# Fitting a minibinder to a GNAT acetyltransferase

A surface rich in arginine poses a chemical problem: its charges are already well served by water, so a binder must repay the cost of burying them with good pairing and close fit. Such a surface, a helix flanked by strand and loop, formed the site on this GNAT family N-acetyltransferase from Alphaproteobacteria. All structures and binding outcomes here came from computation, and none from measurement.

Target sequence: MALAIRIVRETPDQPDVRAELKVFDDWYHATYPAESIHTLALTELMAPNVTFFAARDRDGQLLGFGALVECGDYAEIKRMYVSQAARGMKVSRRILERLEAHAISRGFKVIRLETGPLQPEALGLYRTHGYQSIPHYGDYDPNDPNSLCFEKRLGDQ

Starting binder, 66 residues: SLEKLLKDLKDFPIDIPNKIEEFKEIAKEANPDALPEFIAYKLKNLIKDVNEFSKDFNKRLKKILQ

Computed backbone of the complex, before any changes:
């Protein structure tokens, strides 16, 4: 059963968030070649068009996070992360719902993301929540086998 | 056991006060033209959460009553 989890807009510039961003970065650099990595740096997560959300339990323990980037015609999910200790607690679904709610509240009709093939839990989450494969967008390289792009149309569900 | 099921029901984490507060915070900053769609999305997700709880509760109750 899911416990009370709060998903709240926060600054990413906090010690616990910075520590988990490093865990995220170390895993990505060990897993994918550098040219396949498109993560936002801490300063980029603080840009005006980016909203960062943290998931915390009732004791304030960081369970995960995600960011929404406003890209004009669409919103983009970045830095989707759930800590190892929080796996199996449906935290990723809660974060995804919060990001989608935010995109909808901002007036977006389309939400997009890019992820890699070595993240089967993330792929399963998106595919079961109405995300569909699309051609590469923005600066993502269509010839990169480590780049998988997805899209969901908001508000028509 | 029935005791465990009743304990889990008592501790069930559909935290309505928190969901209301989150709704208010988002609504204050929302694009006004997006409010009907935002409200519909939040209601859809709440209904989904209640249905998932009901299914889990009924499944566990059936096991106890066997």
């Amino acid at each position: 059963m899911a416990l009370a989890i709060r998903i709240v807009r926060e600054t990413p510039d906090q010690p616990d968030v910075r520590a988990e961003l490093k865990v995220f970065d170390d895993w990505y650099h060990a897993t994918y070649p550098a040219e396949s990595i498109h993560t936002l740096a801490l300063t980029e997560l603080m840009a005006p068009n980016v909203t960062f959300f943290a998931a915390r339990d009732r004791d304030g323990q960081l369970l995960g996070f995600g960011a929404l980037v406003e890209c004009g015609d669409y919103a983009e999910i970045k830095r989707m992360y759930v800590s190892q200790a929080a796996r199996g607690m449906k935290v990723s679904r809660r974060i995804l719902e919060r990001l989608e709610a935010h995109a909808i509240s901002r007036g977006f009709k389309v939400i997009r993301l890019e992820t890699g093939p070595l993240q089967p839990e993330a792929l399963g989450l998106y595919r079961t929540h109405g995300y569909q494969s699309i051609p590469h967008y923005g600066d993502y390289d269509p010839n990169d086998p480590n780049s998988l792009c997805f899209e969901k149309r908001l508000g028509d569900q | 056991s029935l005791e465990k099921l009743l304990k889990d029901l008592k501790d069930f984490p559909i935290d309505i006060p928190n969901k209301i507060e989150e709704f208010k915070e988002i609504a204050k900053e929302a694009n006004p033209d997006a409010l009907p769609e935002f409200i519909a999305y939040k209601l859809k997700n709440l209904i989904k959460d209640v249905n998932e709880f009901s299914k889990d509760f009924n499944k566990r109750l059936k096991k106890i009553l066997q």

Each round mutated the best binder so far, called the parent, and compared the result with it. Residues belong to the binder unless marked as the target's.

## Round 1: Position 37

Valine in place of Glu37 left computed binding about level, and the parent stayed. In the second helix, the glutamate had formed a salt bridge with target Lys109 and touched target Gly155. Valine rested against target Ile104 instead, perhaps trading an exposed charge pair for a comparable nonpolar contact.

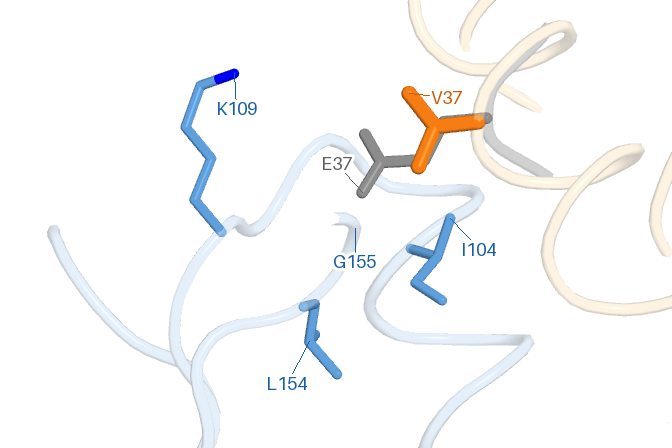
Valine in place of Glu37 near target Ile104 and Lys109, with the old side chain gray, the new one orange and target residues blue. Dashes in these pictures mark polar contacts in a single prediction; the text follows the consensus of the predictions, so the two can differ.

## Round 2: Position 52

Leucine in place of Glu52 was predicted to bind more weakly and was dropped. This second-helix glutamate had paired with target Arg93, which leucine cannot do. The mutant could not be placed reliably, so the lost salt bridge was only a plausible cause.

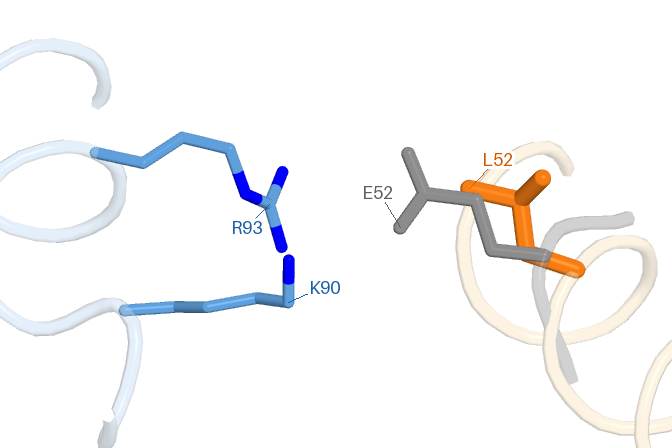
Leucine in place of Glu52, with target Lys90 and Arg93.

## Round 3: Position 30

Glutamine in place of Ala30 underperformed in silico and was discarded. The alanine, in the loop between the helices, had lain against target Ser105. No dependable binding geometry emerged for glutamine, which may have needed more room.

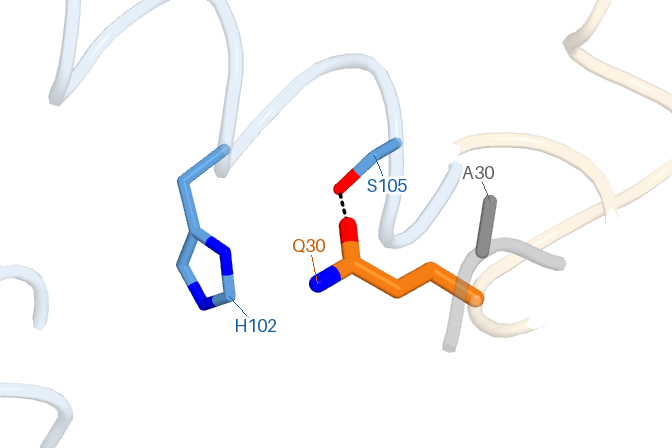
Glutamine in place of Ala30, with target His102 and Ser105.

## Round 4: Position 29

With histidine in place of Glu29, computed binding went down, so the parent remained. Glu29, at the end of the first helix, had made a salt bridge with target Arg9. The mutant's placement was uncertain, but a mostly neutral histidine would be a poor substitute for that negative charge.

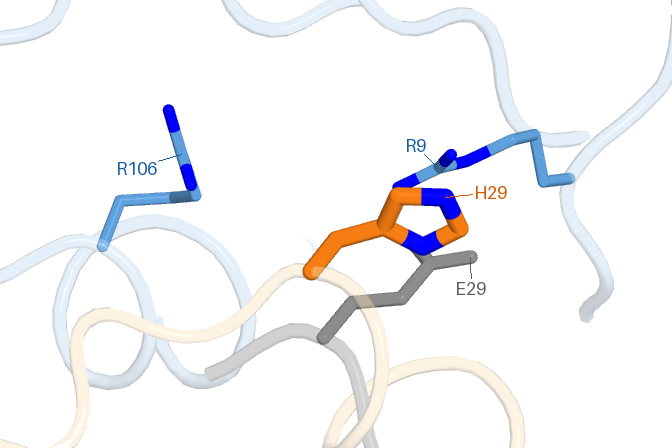
Histidine in place of Glu29, with target Arg9 and Arg106.

## Round 5: Position 38

Alanine in place of Phe38 was predicted to bind far more tightly and became the parent. The second-helix phenylalanine had touched target Ser105, whereas alanine reached both that serine and target Ile104. Ile26 gained contact with target Ala101 and Ser105, and Asn31 hydrogen-bonded to the backbone of target Arg106, although Pro13 and Glu22 lost contacts. Removing the ring probably let the binder settle closer to the target helix.

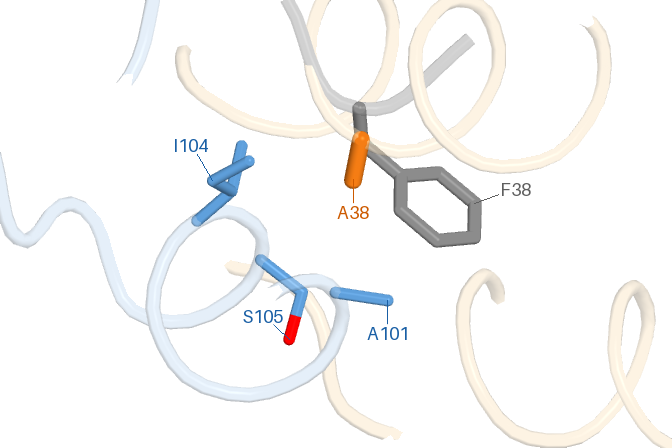
Alanine in place of Phe38, with target Ala101, Ile104 and Ser105.

## Round 6: Positions 8 and 22

Serine in place of Asp8, together with arginine in place of Glu22, was expected to hurt badly, and neither was kept. In the first helix, Asp8 had touched target Met1, while Glu22 had grazed target Ile7 and Arg98. The mutant had no trustworthy placement. Repulsion between arginines was plausible, but the mutations were not tested separately.

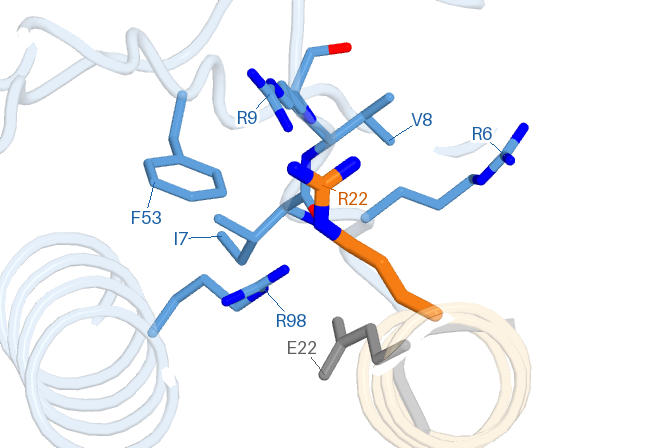
Arginine in place of Glu22, overlaid on the parent's pose near target Ile7 and Arg98.

## Round 7: Position 26

Threonine in place of Ile26 performed much like the parent in silico and was not adopted. The first-helix isoleucine had nestled against target Arg98, Ala101 and Ser105. The smaller, more polar threonine only brushed the arginine and serine, so a snug fit here seemed dispensable.

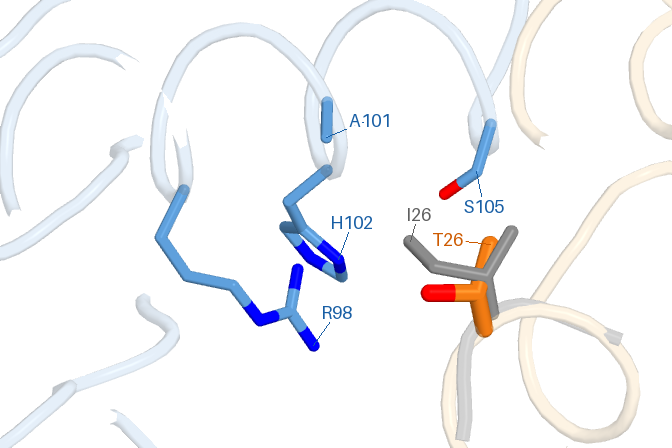
Threonine in place of Ile26, with target Arg98, Ala101 and Ser105.

## Round 8: Position 34

Computed binding fell steeply with proline in place of Ala34, which was rejected. Proline kept alanine's contact with target Ser105 and added target Gly107, while Asp15 and Asn18 gained contacts near the target's N-terminus. However, Asn31 no longer lay against target Arg106, and Glu52 lost its bridge to target Arg93. A rigid ring at the start of the second helix may have shifted the whole binder.

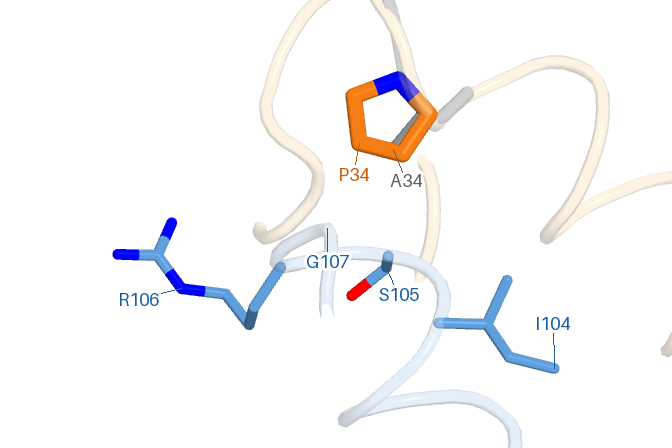
Proline in place of Ala34, with target Ser105, Arg106 and Gly107.

## Round 9: Position 37

Tyrosine in place of Glu37 was expected neither to help nor to hurt, and the parent stood. Glutamate had touched target Ile104 and paired with target Lys109, while tyrosine merely skimmed the isoleucine. As with valine, the salt bridge appeared expendable.

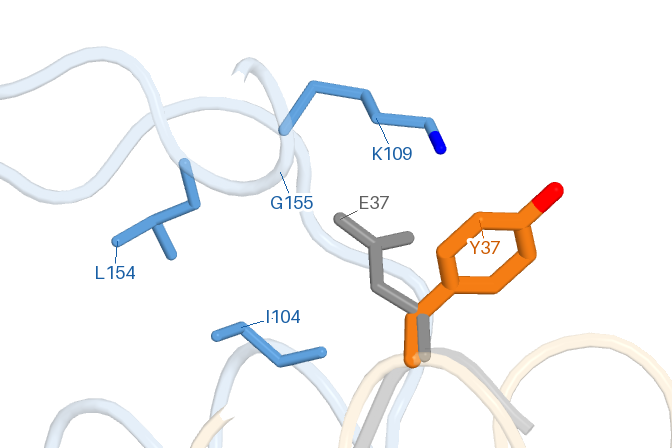
Tyrosine in place of Glu37, with target Ile104 and Lys109.

## Round 10: Positions 26 and 29

A mutant with arginine in place of Ile26 and lysine in place of Glu29 was predicted to bind far more weakly and was abandoned. Ile26 had lain against target Arg98, Ala101 and Ser105, and Glu29 had engaged target Arg9, His102 and Arg106. No reliable complex emerged. Adding positive charge among these arginines probably caused repulsion, though neither mutation could be blamed alone.

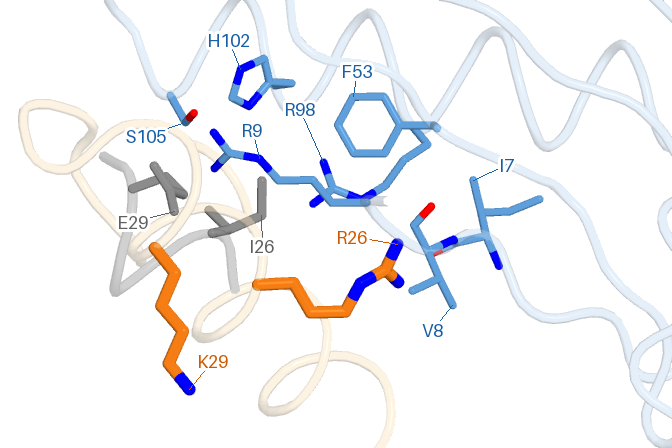
Arginine in place of Ile26 and lysine in place of Glu29, overlaid on the parent's pose near target Arg9, Arg98 and His102.

## Round 11: Positions 25 and 48

Asparagine in place of Glu25 and aspartate in place of Lys48 made little difference to computed binding and were not retained. Glu25's salt bridge with target Arg98 dwindled to a faint touch. Lys48 had paired with target Glu97 but also sat near the like-charged target Arg93, whereas aspartate held no lasting contact. Lost attraction and relieved repulsion may have cancelled.

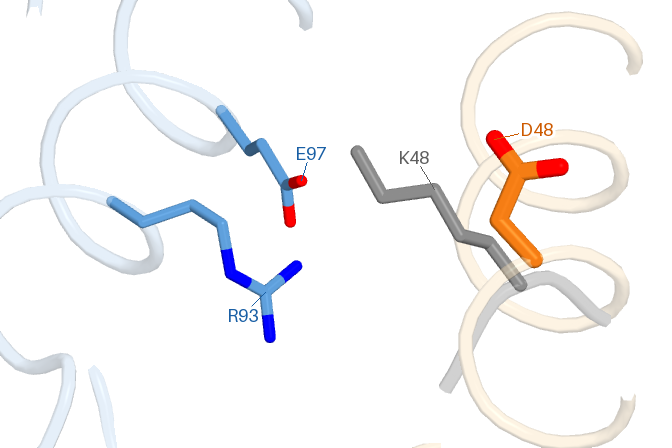
Aspartate in place of Lys48, with target Arg93 and Glu97.

## Round 12: Position 44

Tyrosine in place of Lys44 matched the parent in silico, without replacing it. Both side chains, on the second helix, only grazed Gln157 at the target's C-terminus, apparently leaving the ring little to bury.

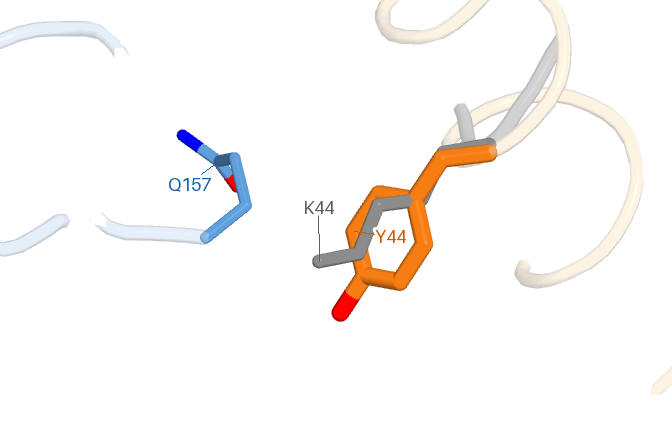
Tyrosine in place of Lys44, with target Gln157.

## Round 13: Position 44

With histidine in place of Lys44, computed binding held roughly steady, and lysine stayed. The faint contact with target Gln157 disappeared, suggesting that it had contributed little.

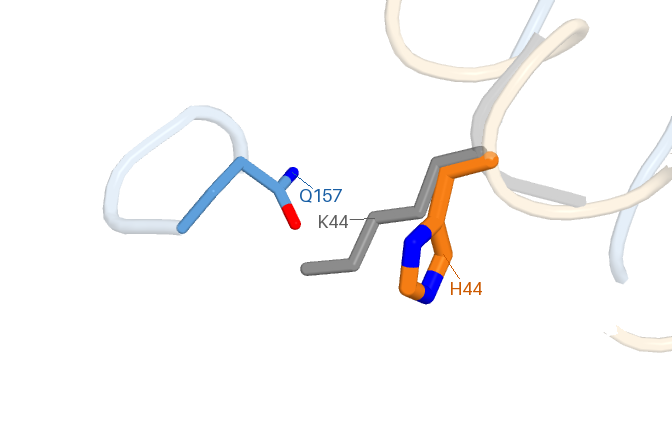
Histidine in place of Lys44, with target Gln157.

## Round 14: Position 44

Glutamine in place of Lys44 was predicted to bind about as well and was set aside. It too lost the touch on target Gln157, consistent with a position facing mostly solvent.

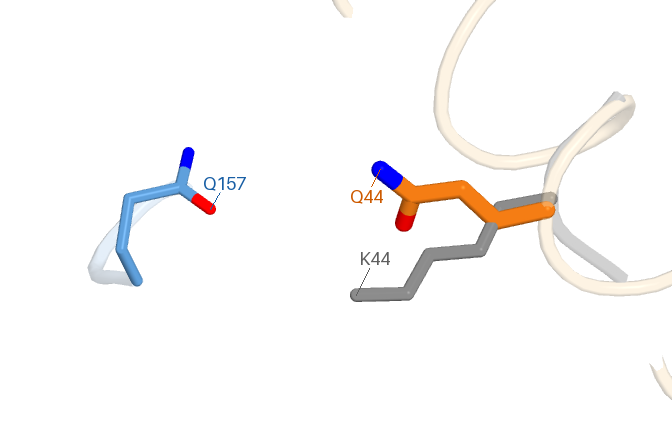
Glutamine in place of Lys44, with target Gln157.

## Round 15: Position 11

Glutamate in place of Asp11 had no clear effect on computed binding and was not carried forward. The longer acid, in the first helix, swapped a glancing contact with target Arg58 for an equally slight one with target Leu3.

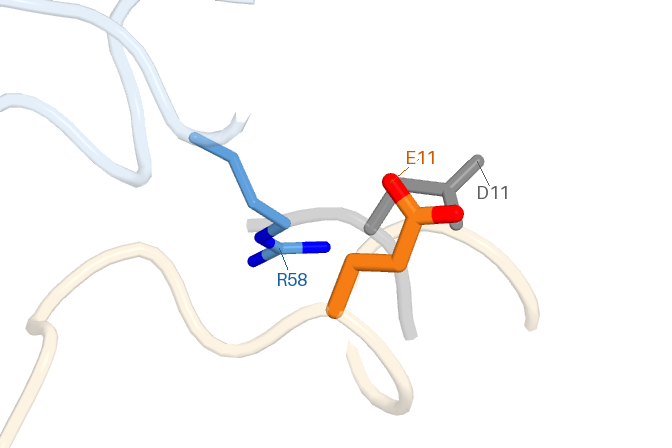
Glutamate in place of Asp11, with target Arg58.

## Round 16: Position 22

Valine in place of Glu22 ran level in silico, leaving the parent unchanged. Where glutamate had brushed target Ile7 and Arg98, valine sat firmly against the arginine. Pro13, Glu25 and Glu29 gained contacts, but Ile26 lost its hold on the target helix, so the changes may have balanced.

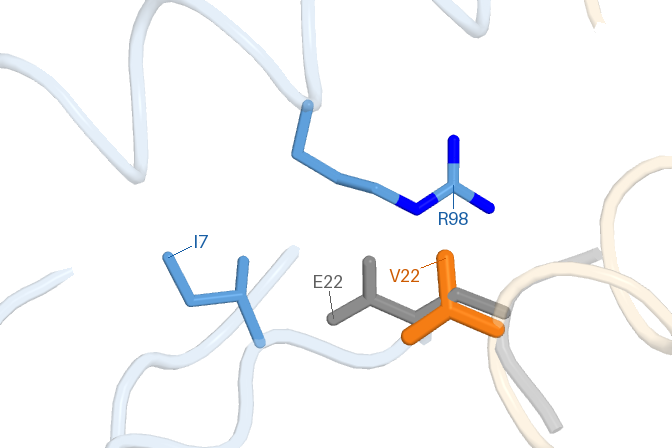
Valine in place of Glu22, with target Ile7 and Arg98.

## Round 17: Positions 15 and 31

Glutamate in place of Asp15, combined with lysine in place of Asn31, outperformed the parent in silico, and both were carried forward. In the first helix, Asp15 had only skimmed target Arg6. The longer glutamate lay against target Leu3 and Ala4, hydrogen-bonded to the backbone of target Ile5 and paired with target Arg94. Nearby, Asp11 gained a bridge to target Arg58.

In the loop, lysine preserved the backbone hydrogen bond to target Ser105. It still touched target Arg106, but lost asparagine's hydrogen bonds to it and brought a like charge close. The contacts pointed toward Glu15 as the helpful mutation, but no variant isolated it.

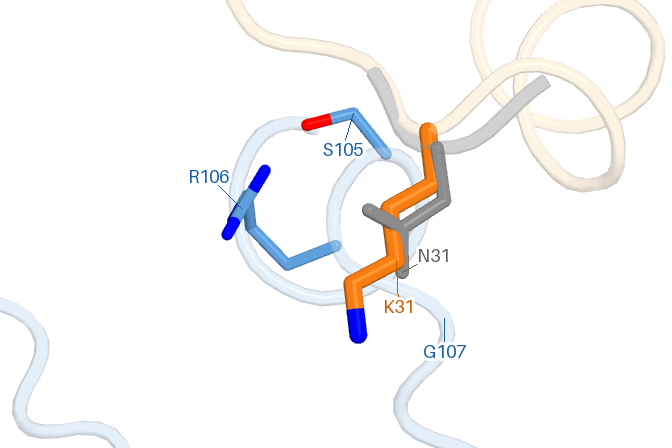
Lysine in place of Asn31, with target Ser105, Arg106 and Gly107.

## Round 18: Position 19

Arginine in place of Lys19 was expected to help and was kept. Both first-helix side chains put positive charge near target Arg94, but arginine also lay against it, perhaps because flat guanidinium groups can stack despite their charge. Asp11, Glu15 and Asp49 gained contacts at the target's N-terminus, while Glu15, Glu21 and Glu29 lost others, leaving the cause uncertain.

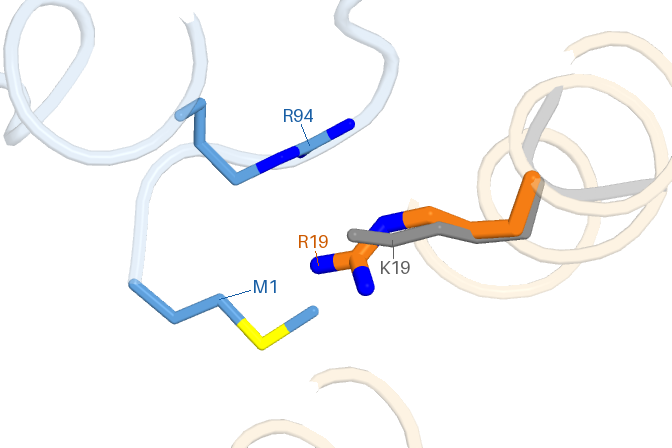
Arginine in place of Lys19, with target Met1 and Arg94.

## The final design

The best design carried Glu15, Arg19, Lys31 and Ala38. It was predicted to bind far more tightly than the starting binder, with a confidently modelled interface.

Final sequence: SLEKLLKDLKDFPIEIPNRIEEFKEIAKEAKPDALPEAIAYKLKNLIKDVNEFSKDFNKRLKKILQ

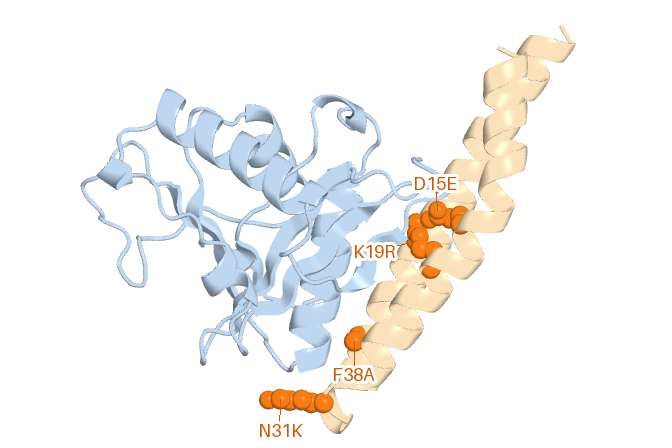
The final complex, with the target pale blue, the binder pale orange and side chains that differ from the start as orange spheres.

## What this target wants

The predictions favored small side chains around target Ile104 and Ser105: alanine at binder positions 30, 34 and 38, where glutamine, proline and phenylalanine, respectively, fared worse. Beside them, the backbone of binder residue 31 bonded to target Ser105. Tyr41 covered target Ala101 and Ile104 and hydrogen-bonded to target Glu100, though it was never varied.

Along the basic stretch, the predictions favored keeping acids. Glu15 reached target Arg94 and the N-terminal backbone, Glu29 finally paired with target Arg98, and Asp49 met target Arg93. Glu52 was better than leucine early on, although it made no contact in the final model.

Positions 11, 37 and 44 tolerated the replacements tried, as did 22 and 26 when these were uncharged. Positive charge at 22, 26 or 29 appeared only in double mutants with much weaker computed binding and seemed best avoided. Arg19 showed, however, that a like charge could be accommodated, so each position had to be judged by fit as well as charge.